A nanobody against a bacterial ricin B lectin domain-containing protein

The surface covered by this nanobody lay mostly on loops of its target, a bacterial ricin B lectin domain-containing protein. Phenylalanine, leucine and proline side chains offered nonpolar contact there, aspartates supplied negative charge, and nearby strands completed the site. All structures and changes in binding described here came from computation, and none was measured in a laboratory.

Target sequence: MGVYIIEYGQDTNFVLAVQDQMLGSSVVIKNKKGLAPRYAFWDVDFDSGVISLNSSGGGIAIGATPIAAESYAKLALRQDAIHFDFFLHPGYLMVDVNPPLCLDVKDRRIADGTPTWLYPYNGSPAQQWNLIPLRNLNAFE

Starting nanobody: QLQLVESGGGLVQAGGSMRLSCAASRNIDNYIMGWHRQAPGKQRELVAKIGSTTIYYADSVKGRFTISRDNTKNTVYLQMNSLKVEDTAVYYCAALSQNEAKFYWGQGTQVTVSS

Folding the sequences together gives this model.
């Protein structure tokens, strides 16, 4: 498990982030310029598929209720988190259901605060995410 | 960088068995390893993956295919039993670095299942 920023593939100036660090907060995209790490640093567990807000110490993670198309991504307790699959379609944050879903930027609107949601996988660059590992995070206390 | 070399593909009759191997150029302890396949005219699909403790199989291969790894040999295997014509595809070894979020592909090996 490592710490990452998660860049939006369509525009790498934008990253996966939260509006605030509270349970139920929307998981959105935000311009990374000037963005405080506590809103945009993620612990990624590739085995379980859970993506946790690093500032939460691993207890709060990306969820959606229900796990269904057009459900908005929001911060949830780890036990209620989405279990993403990284192998089904590399470069996409997939949910292995039928039909398959992935994390998607609503209406492909590239702006601060645009919500993310679960949407049918379409293979386009507009659903791609780049996981960028953060070295020296231990110095971030 | 990680290099992956598949071997063991070829022609096999339906109902037969075949074992694919994937040799990695370095230690794979911190990698999730797996196999994808791509049949003519179809999208590449995940067949199986193996982490440190977790194993996954696609529904279309459950009960017929077995993935395993030997970390001392830096090698991953796919044992394919009860092969069907529908299993005809190019099979790709895949690896995901858990430390770098980097995904690596092999060049692929052809598996052809004749009726």
């Amino acid at each position: 498990m490592g710490v990452y920023i998660i860049e939006y593939g369509q525009d790498t100036n934008f990253v996966l982030a939260v509006q605030d660090q509270m349970l139920g907060s929307s998981v959105v995209i935000k311009n990374k310029k000037g963005l405080a790490p506590r809103y945009a640093f993620w612990d990624v567990d590739f085995d379980s598929g859970v993506i946790s807000l690093n500032s939460s110490g691993g207890g709060i993670a990306i969820g959606a209720t229900p796990i269904a198309a057009e459900s908005y991504a929001k911060l949830a307790l780890r036990q209620d988190a989405i279990h993403f699959d990284f192998f089904l379609h590399p470069g996409y944050l997939m949910v292995d259901v039928n039909p398959p879903l992935c994390l998607d930027v609503k209406d492909r609107r590239i702006a601060d605060g645009t919500p993310t949601w679960l949407y049918p996988y379409n293979g386009s660059p507009a659903q791609q995410w780049n996981l960028i590992p953060l070295r020296n995070l231990n110095a971030f206390e | 960088q990680l290099q992956l070399v598949e071997s063991g593909g070829g022609l096999v009759q339906a109902g037969g068995s075949m074992r694919l191997s994937c040799a990695a150029s370095r230690n794979i302890d911190n990698y999730i390893m797996g196999w994808h396949r791509q049949a003519p005219g179809k999208q590449r699909e995940l067949v199986a993956k193996i982490g440190s403790t977790t194993i996954y199989y696609a529904d279309s291969v459950k009960g017929r295919f077995t993935i395993s790894r030997d970390n001392t040999k830096n090698t991953v295997y796919l044992q394919m039993n009860s092969l069907k014509v529908e299993d005809t595809a190019v099979y790709y070894c895949a690896a995901l670095s858990q430390n770098e979020a980097k995904f690596y592909w092999g060049q692929g090996t052809q598996v052809t299942v004749s009726s």

Residues are numbered sequentially along each chain, not by an antibody scheme. In the starting model, the binder's Ile32, His36, Leu46, Lys49, Leu96 and Phe103 gathered around target Phe87, while its CDR1 and CDR3 loops covered target Phe46. Each step was made from, and compared with, the best design so far, called the baseline.

With isoleucine 32 changed to tyrosine and leucine 96 to lysine, the complex was predicted to be far more loosely bound. Both binder residues, in CDR1 and CDR3 respectively, had rested on target Phe46 and Phe87. The variant could not be placed reliably, and this step alone did not separate the effects of the two mutations.

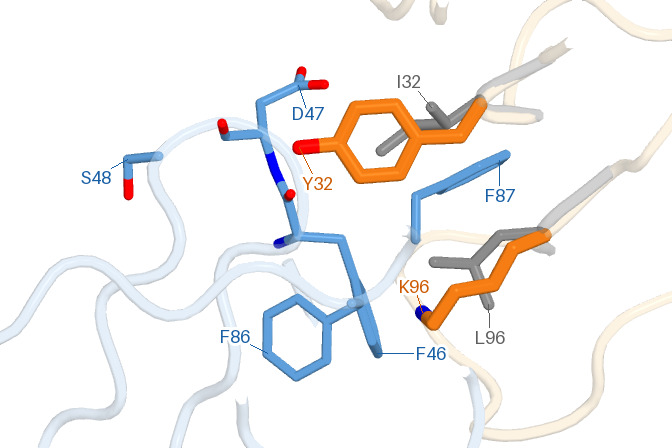
Isoleucine 32 to tyrosine and leucine 96 to lysine, overlaid on the baseline pose near target Phe46, Asp47 and Phe87, with old side chains gray, new ones orange and target residues blue. These views use one predicted model apiece and draw its polar contacts as dashes; the text goes by what most predictions agree on, which may be fewer bonds.

Mutating leucine 96 to aspartate in the binder greatly weakened predicted binding. No dependable pose emerged, but a carboxylate would probably be costly to strip of water where leucine had lain against target Phe46 and Phe87.

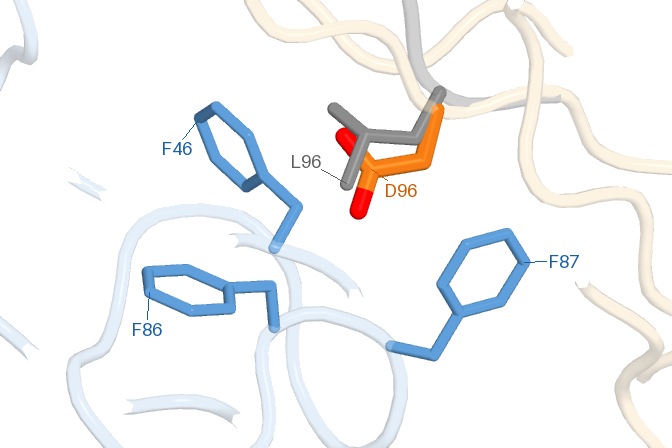
Leucine 96 to aspartate, overlaid on the baseline pose near target Phe46, Phe86 and Phe87.

Against the baseline, isoleucine 32 to phenylalanine was computed to be worse. Isoleucine had fitted against target Phe46, Asp47 and Phe87, whereas the ring's placement was uncertain. Since both side chains are nonpolar, hydrophobicity alone seemed insufficient here.

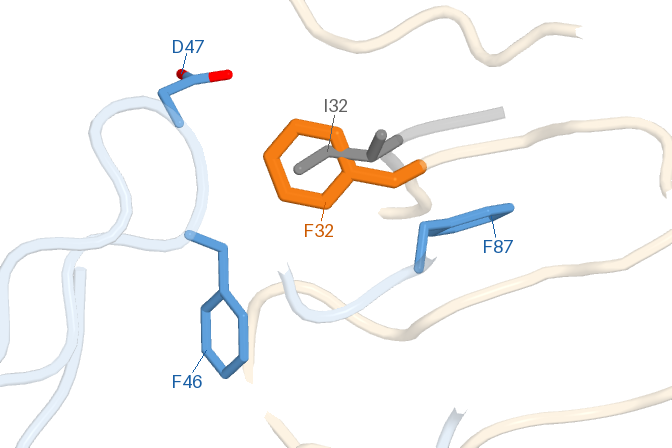
Isoleucine 32 to phenylalanine, with target Phe46, Asp47 and Phe87.

With lysine 49 mutated to asparagine in CDR2, the modelled complex seemed much less tightly bound. Lysine had formed a salt bridge with target Asp85 while leaning on Phe87. The short, neutral asparagine presumably served neither purpose well, although there was no trustworthy pose to confirm this.

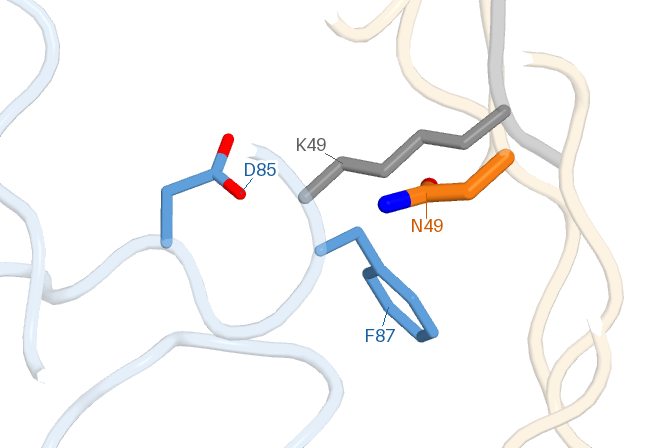
Lysine 49 to asparagine, with target Asp85 and Phe87.

Changing isoleucine 32 to leucine left predicted binding about as it was. Leucine kept the contact with target Phe87 but gave up Phe46 and Asp47. Elsewhere, binder Leu96 reached target Phe86, and the backbone of binder Asn99 hydrogen-bonded to target Tyr4. These gains may have offset the losses, and the baseline kept its isoleucine.

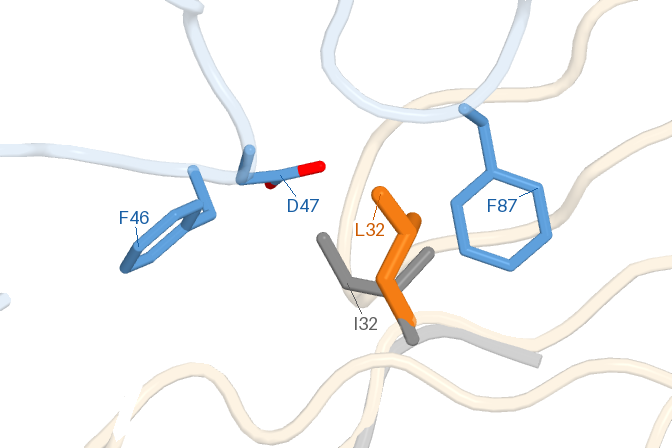
Isoleucine 32 to leucine, with target Phe46, Asp47 and Phe87.

Relative to the baseline, isoleucine 32 to tyrosine on its own was predicted to be far worse. The fit against target Phe46, Asp47 and Phe87 gave way to an uncertain pose. Tyrosine cost more than phenylalanine had, suggesting that its hydroxyl added a polar penalty to an already awkward shape.

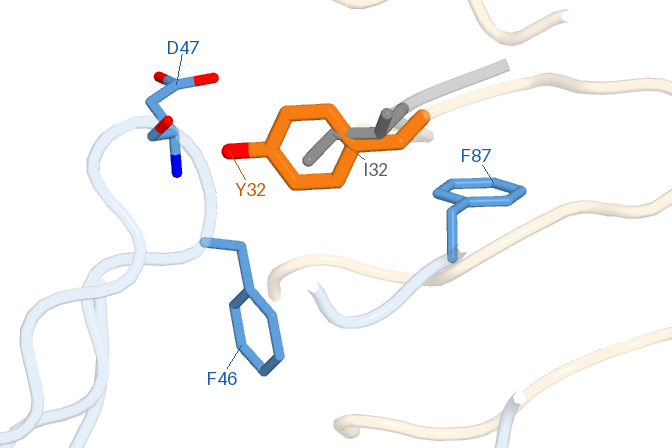
Isoleucine 32 to tyrosine, with target Phe46, Asp47 and Phe87.

With phenylalanine 103 changed to valine in CDR3, the complex was expected to hold together more loosely. Valine still met the same target residues, Phe87 and Pro90, but probably covered them less fully than a broad aromatic ring.

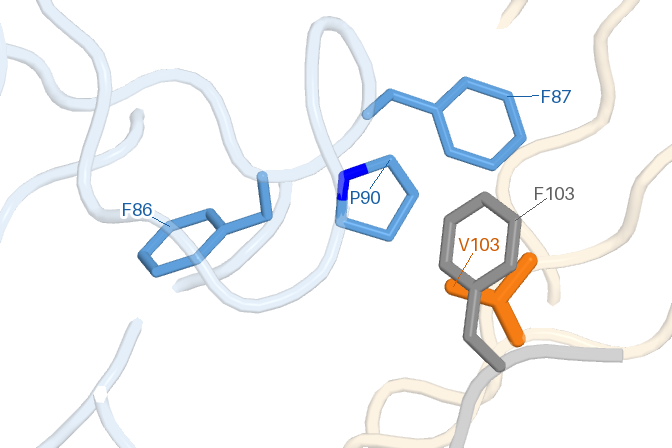
Phenylalanine 103 to valine, with target Phe86, Phe87 and Pro90.

Mutating threonine 54 to histidine and alanine 101 to isoleucine sharply weakened computed binding. The CDR2 threonine had only grazed target Asp47, while the CDR3 alanine had nestled against target Tyr4, Phe46 and Leu131. Isoleucine may have crowded that space, but the pose was unresolved and neither mutation was tested alone.

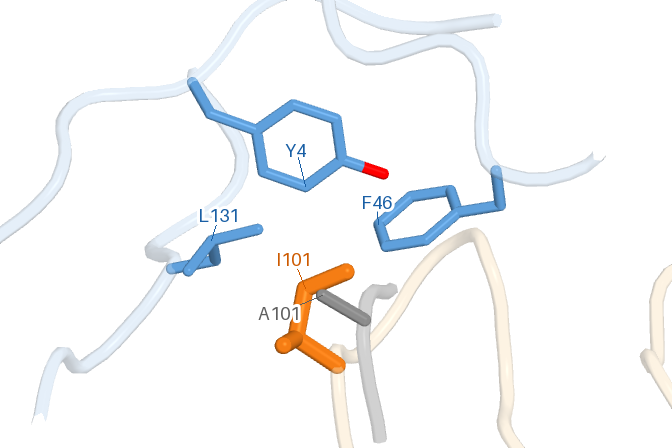
Alanine 101 to isoleucine, with target Tyr4, Phe46 and Leu131.

Compared with the baseline, alanine 95 to proline together with leucine 96 to isoleucine fared far worse in the prediction. Alanine had scarcely reached target Phe87, whereas leucine had lain on both Phe46 and Phe87. Proline restricts the backbone and isoleucine branches close to it, so either could have distorted CDR3, though no reliable structure showed how.

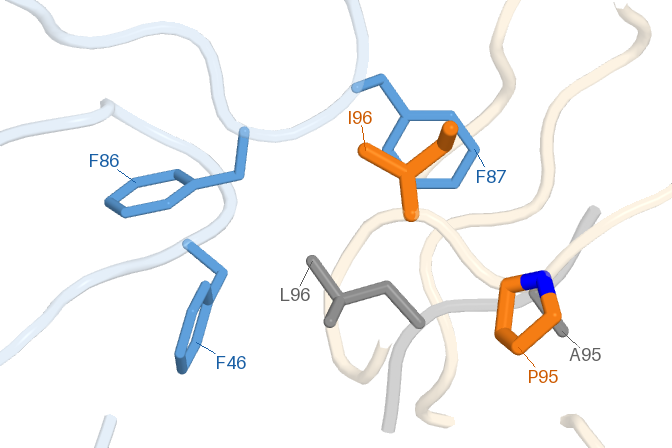
Alanine 95 to proline and leucine 96 to isoleucine, overlaid on the baseline pose near target Phe46, Phe86 and Phe87.

With phenylalanine 103 mutated to serine, the complex was predicted to be much more loosely bound. Its geometry was uncertain, but a small polar side chain could offer little to target Phe87 and Pro90. The loss exceeded that with valine, consistent with a need for nonpolar surface here.

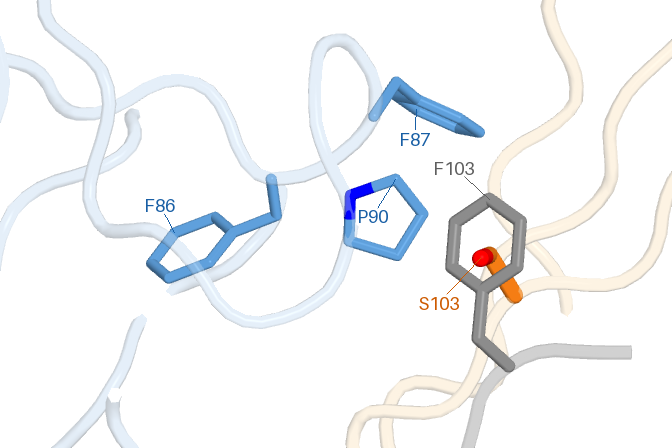
Phenylalanine 103 to serine, with target Phe86, Phe87 and Pro90.

Changing tyrosine 56 to lysine in the binder's CDR2 greatly strengthened predicted binding. Tyrosine had hydrogen-bonded to target Asp96, whereas lysine formed salt bridges with both Asp85 and Asp96. Binder Ala94 also came to rest on target Phe87. A flexible, positively charged side chain apparently suited this acidic patch better than a neutral hydroxyl, and the variant became the baseline.

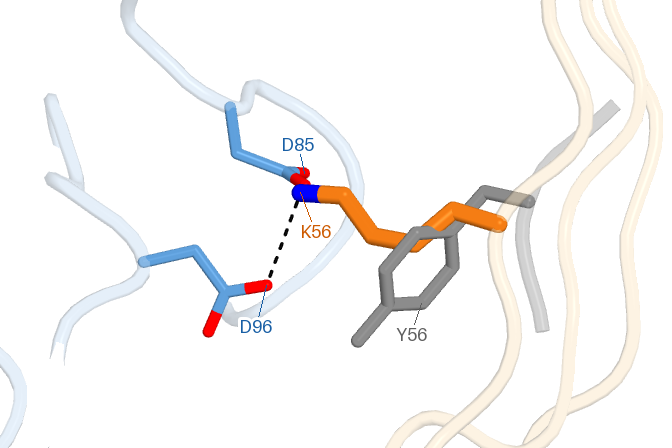
Tyrosine 56 to lysine, with target Asp85 and Asp96.

Against this baseline, threonine 53 to lysine with glutamine 98 to methionine was computed to be better. Threonine's hydrogen bond to target Asp47 was replaced by one from the lysine's backbone, methionine lay on target Phe46 as glutamine had, and binder Trp105 lost its contact with target Pro90. Positive charge near the aspartate or a less polar partner for the ring could have helped, but neither was isolated. Both mutations were carried forward.

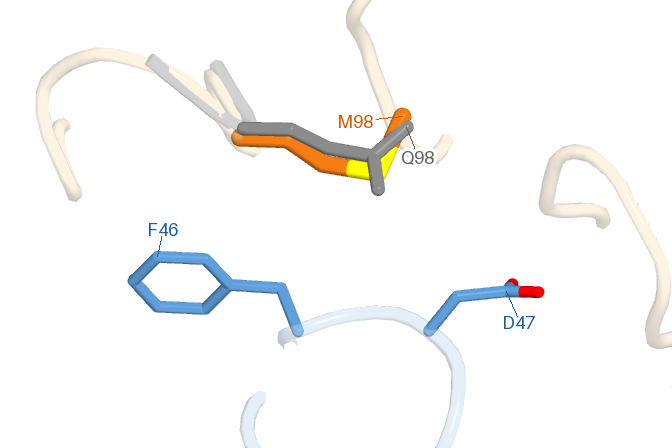
Glutamine 98 to methionine, with target Phe46 and Asp47.

With lysine 56 returned to tyrosine, the modelled complex seemed more loosely bound. The salt bridges to target Asp85 and Asp96 disappeared, and tyrosine merely brushed Asp96. This supported the case for positive charge at the position, and lysine stayed.

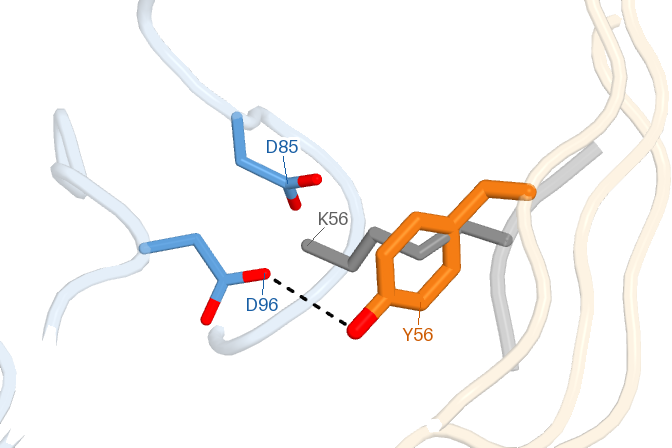
Lysine 56 to tyrosine, with target Asp85 and Asp96.

Mutating glutamate 100 to threonine in CDR3 strengthened predicted binding. Both residues made only glancing contact with target Tyr4, Leu131 and Pro133, so the contacts did not explain the gain. Threonine joined the baseline.

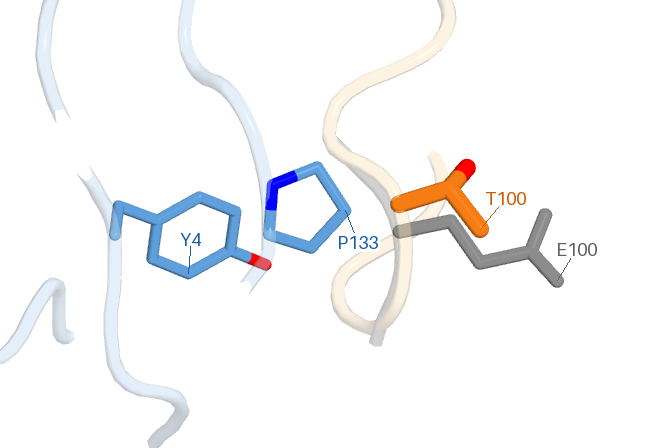
Glutamate 100 to threonine, with target Tyr4 and Pro133.

Set against that baseline, leucine 96 to lysine with methionine 98 to tyrosine was predicted to be worse. Lysine kept leucine's contacts with target Phe46, Phe86 and Phe87, presumably through its hydrocarbon stem, while tyrosine lay on target Asp47 instead of Phe46. Binder Ile32 also lost target Phe46, and binder Ser52 and Lys53 lost hydrogen bonds to Asp47. Either mutation could have caused this wider loosening.

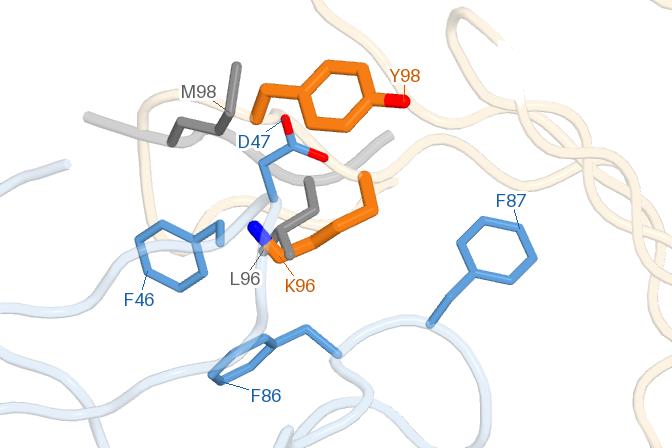
Leucine 96 to lysine and methionine 98 to tyrosine, with target Phe46, Asp47, Phe86 and Phe87.

With isoleucine 32 changed to tryptophan, the complex was computed to be less tightly bound. Tryptophan still covered target Phe46 and Phe87 and added a hydrogen bond to the Phe46 backbone. However, binder Lys53 and Thr54 lost their hydrogen bonds to target Asp47, and binder Lys56 its salt bridge to target Asp85. The ring seemed to be accommodated at the expense of CDR2.

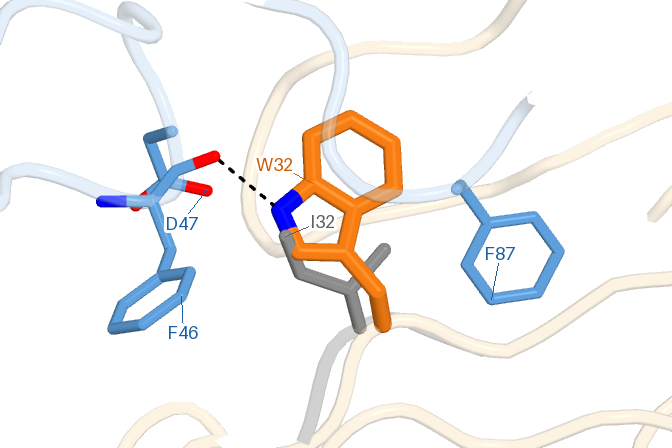
Isoleucine 32 to tryptophan, with target Phe46, Asp47 and Phe87.

Changing glycine 51 to aspartate and phenylalanine 103 to histidine greatly weakened modelled binding. The new CDR2 aspartate put a like charge close to target Asp47, which glycine had hardly contacted. Histidine kept target Pro90 and hydrogen-bonded to the backbone of Phe86, but no longer lay on Phe87. Binder Ser52 and Lys53 lost hydrogen bonds to target Asp47, and binder Ile32 parted from target Phe46. Repulsion and lost packing were both plausible causes.

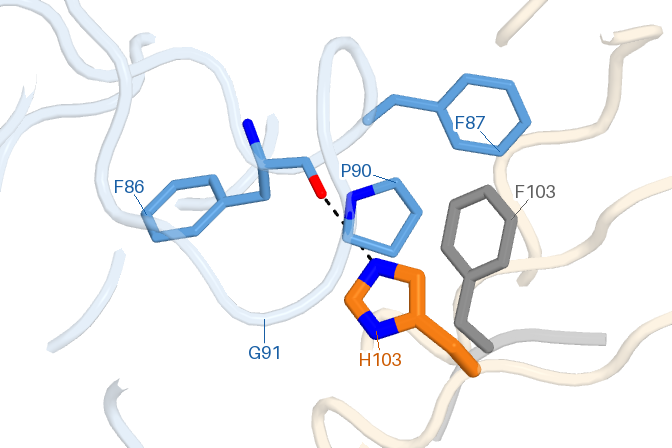
Phenylalanine 103 to histidine, with target Phe86, Phe87 and Pro90.

Relative to the baseline, phenylalanine 103 to tryptophan was predicted to be worse. Tryptophan retained target Phe87 and Pro90 and also reached Phe86, so the contacts gave no clear reason. The larger ring may simply have fitted less comfortably.

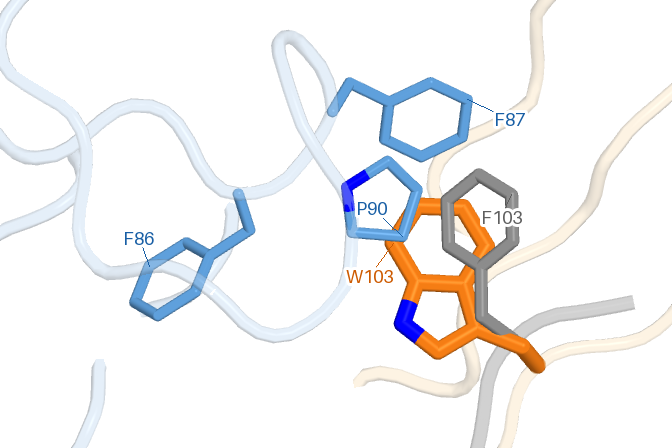
Phenylalanine 103 to tryptophan, with target Phe86, Phe87 and Pro90.

The best design overall carried threonine 53 to lysine, tyrosine 56 to lysine, glutamine 98 to methionine and glutamate 100 to threonine. It was predicted to bind far better than the starting nanobody, and its interface was modelled with confidence.

Final nanobody: QLQLVESGGGLVQAGGSMRLSCAASRNIDNYIMGWHRQAPGKQRELVAKIGSKTIKYADSVKGRFTISRDNTKNTVYLQMNSLKVEDTAVYYCAALSMNTAKFYWGQGTQVTVSS

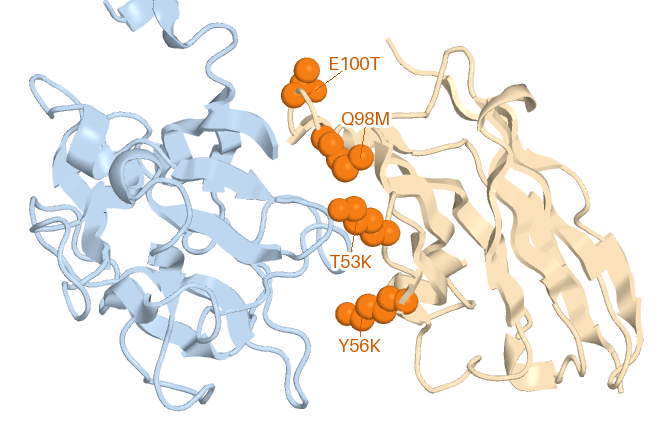
The whole final complex, with the target pale blue, the binder pale orange and the side chains that differ from the start as orange spheres.

Taken together, the predictions favored a closely fitted nonpolar cover over target Phe46 and Phe87. On the binder, this meant isoleucine or leucine at 32, leucine at 96 and phenylalanine at 103, where both smaller and larger replacements fared worse. Framework residues supported it in the final model: His36 hydrogen-bonded to the backbone of target Phe87, Leu46 lay on target Phe87 and Leu88, and Trp105 again met target Pro90. Binder Met98 and the small Ala101 helped to cover target Phe46.

Around this core, the predictions favored lysines at binder positions 49 and 56, facing the acidic patch of target Asp85 and Asp96, and intact hydrogen bonds from binder residues 52 to 54 to target Asp47. The binder's Lys53 and Met98 were favored as a pair, and threonine was preferred to glutamate at 100. The results argued against aromatic rings at 32, aspartate at 96 and removal of the lysine at 49 or 56. Less certainly, because they were tested only alongside other mutations, aspartate at 51, proline at 95, lysine at 96 and added bulk at 101 also appeared best avoided.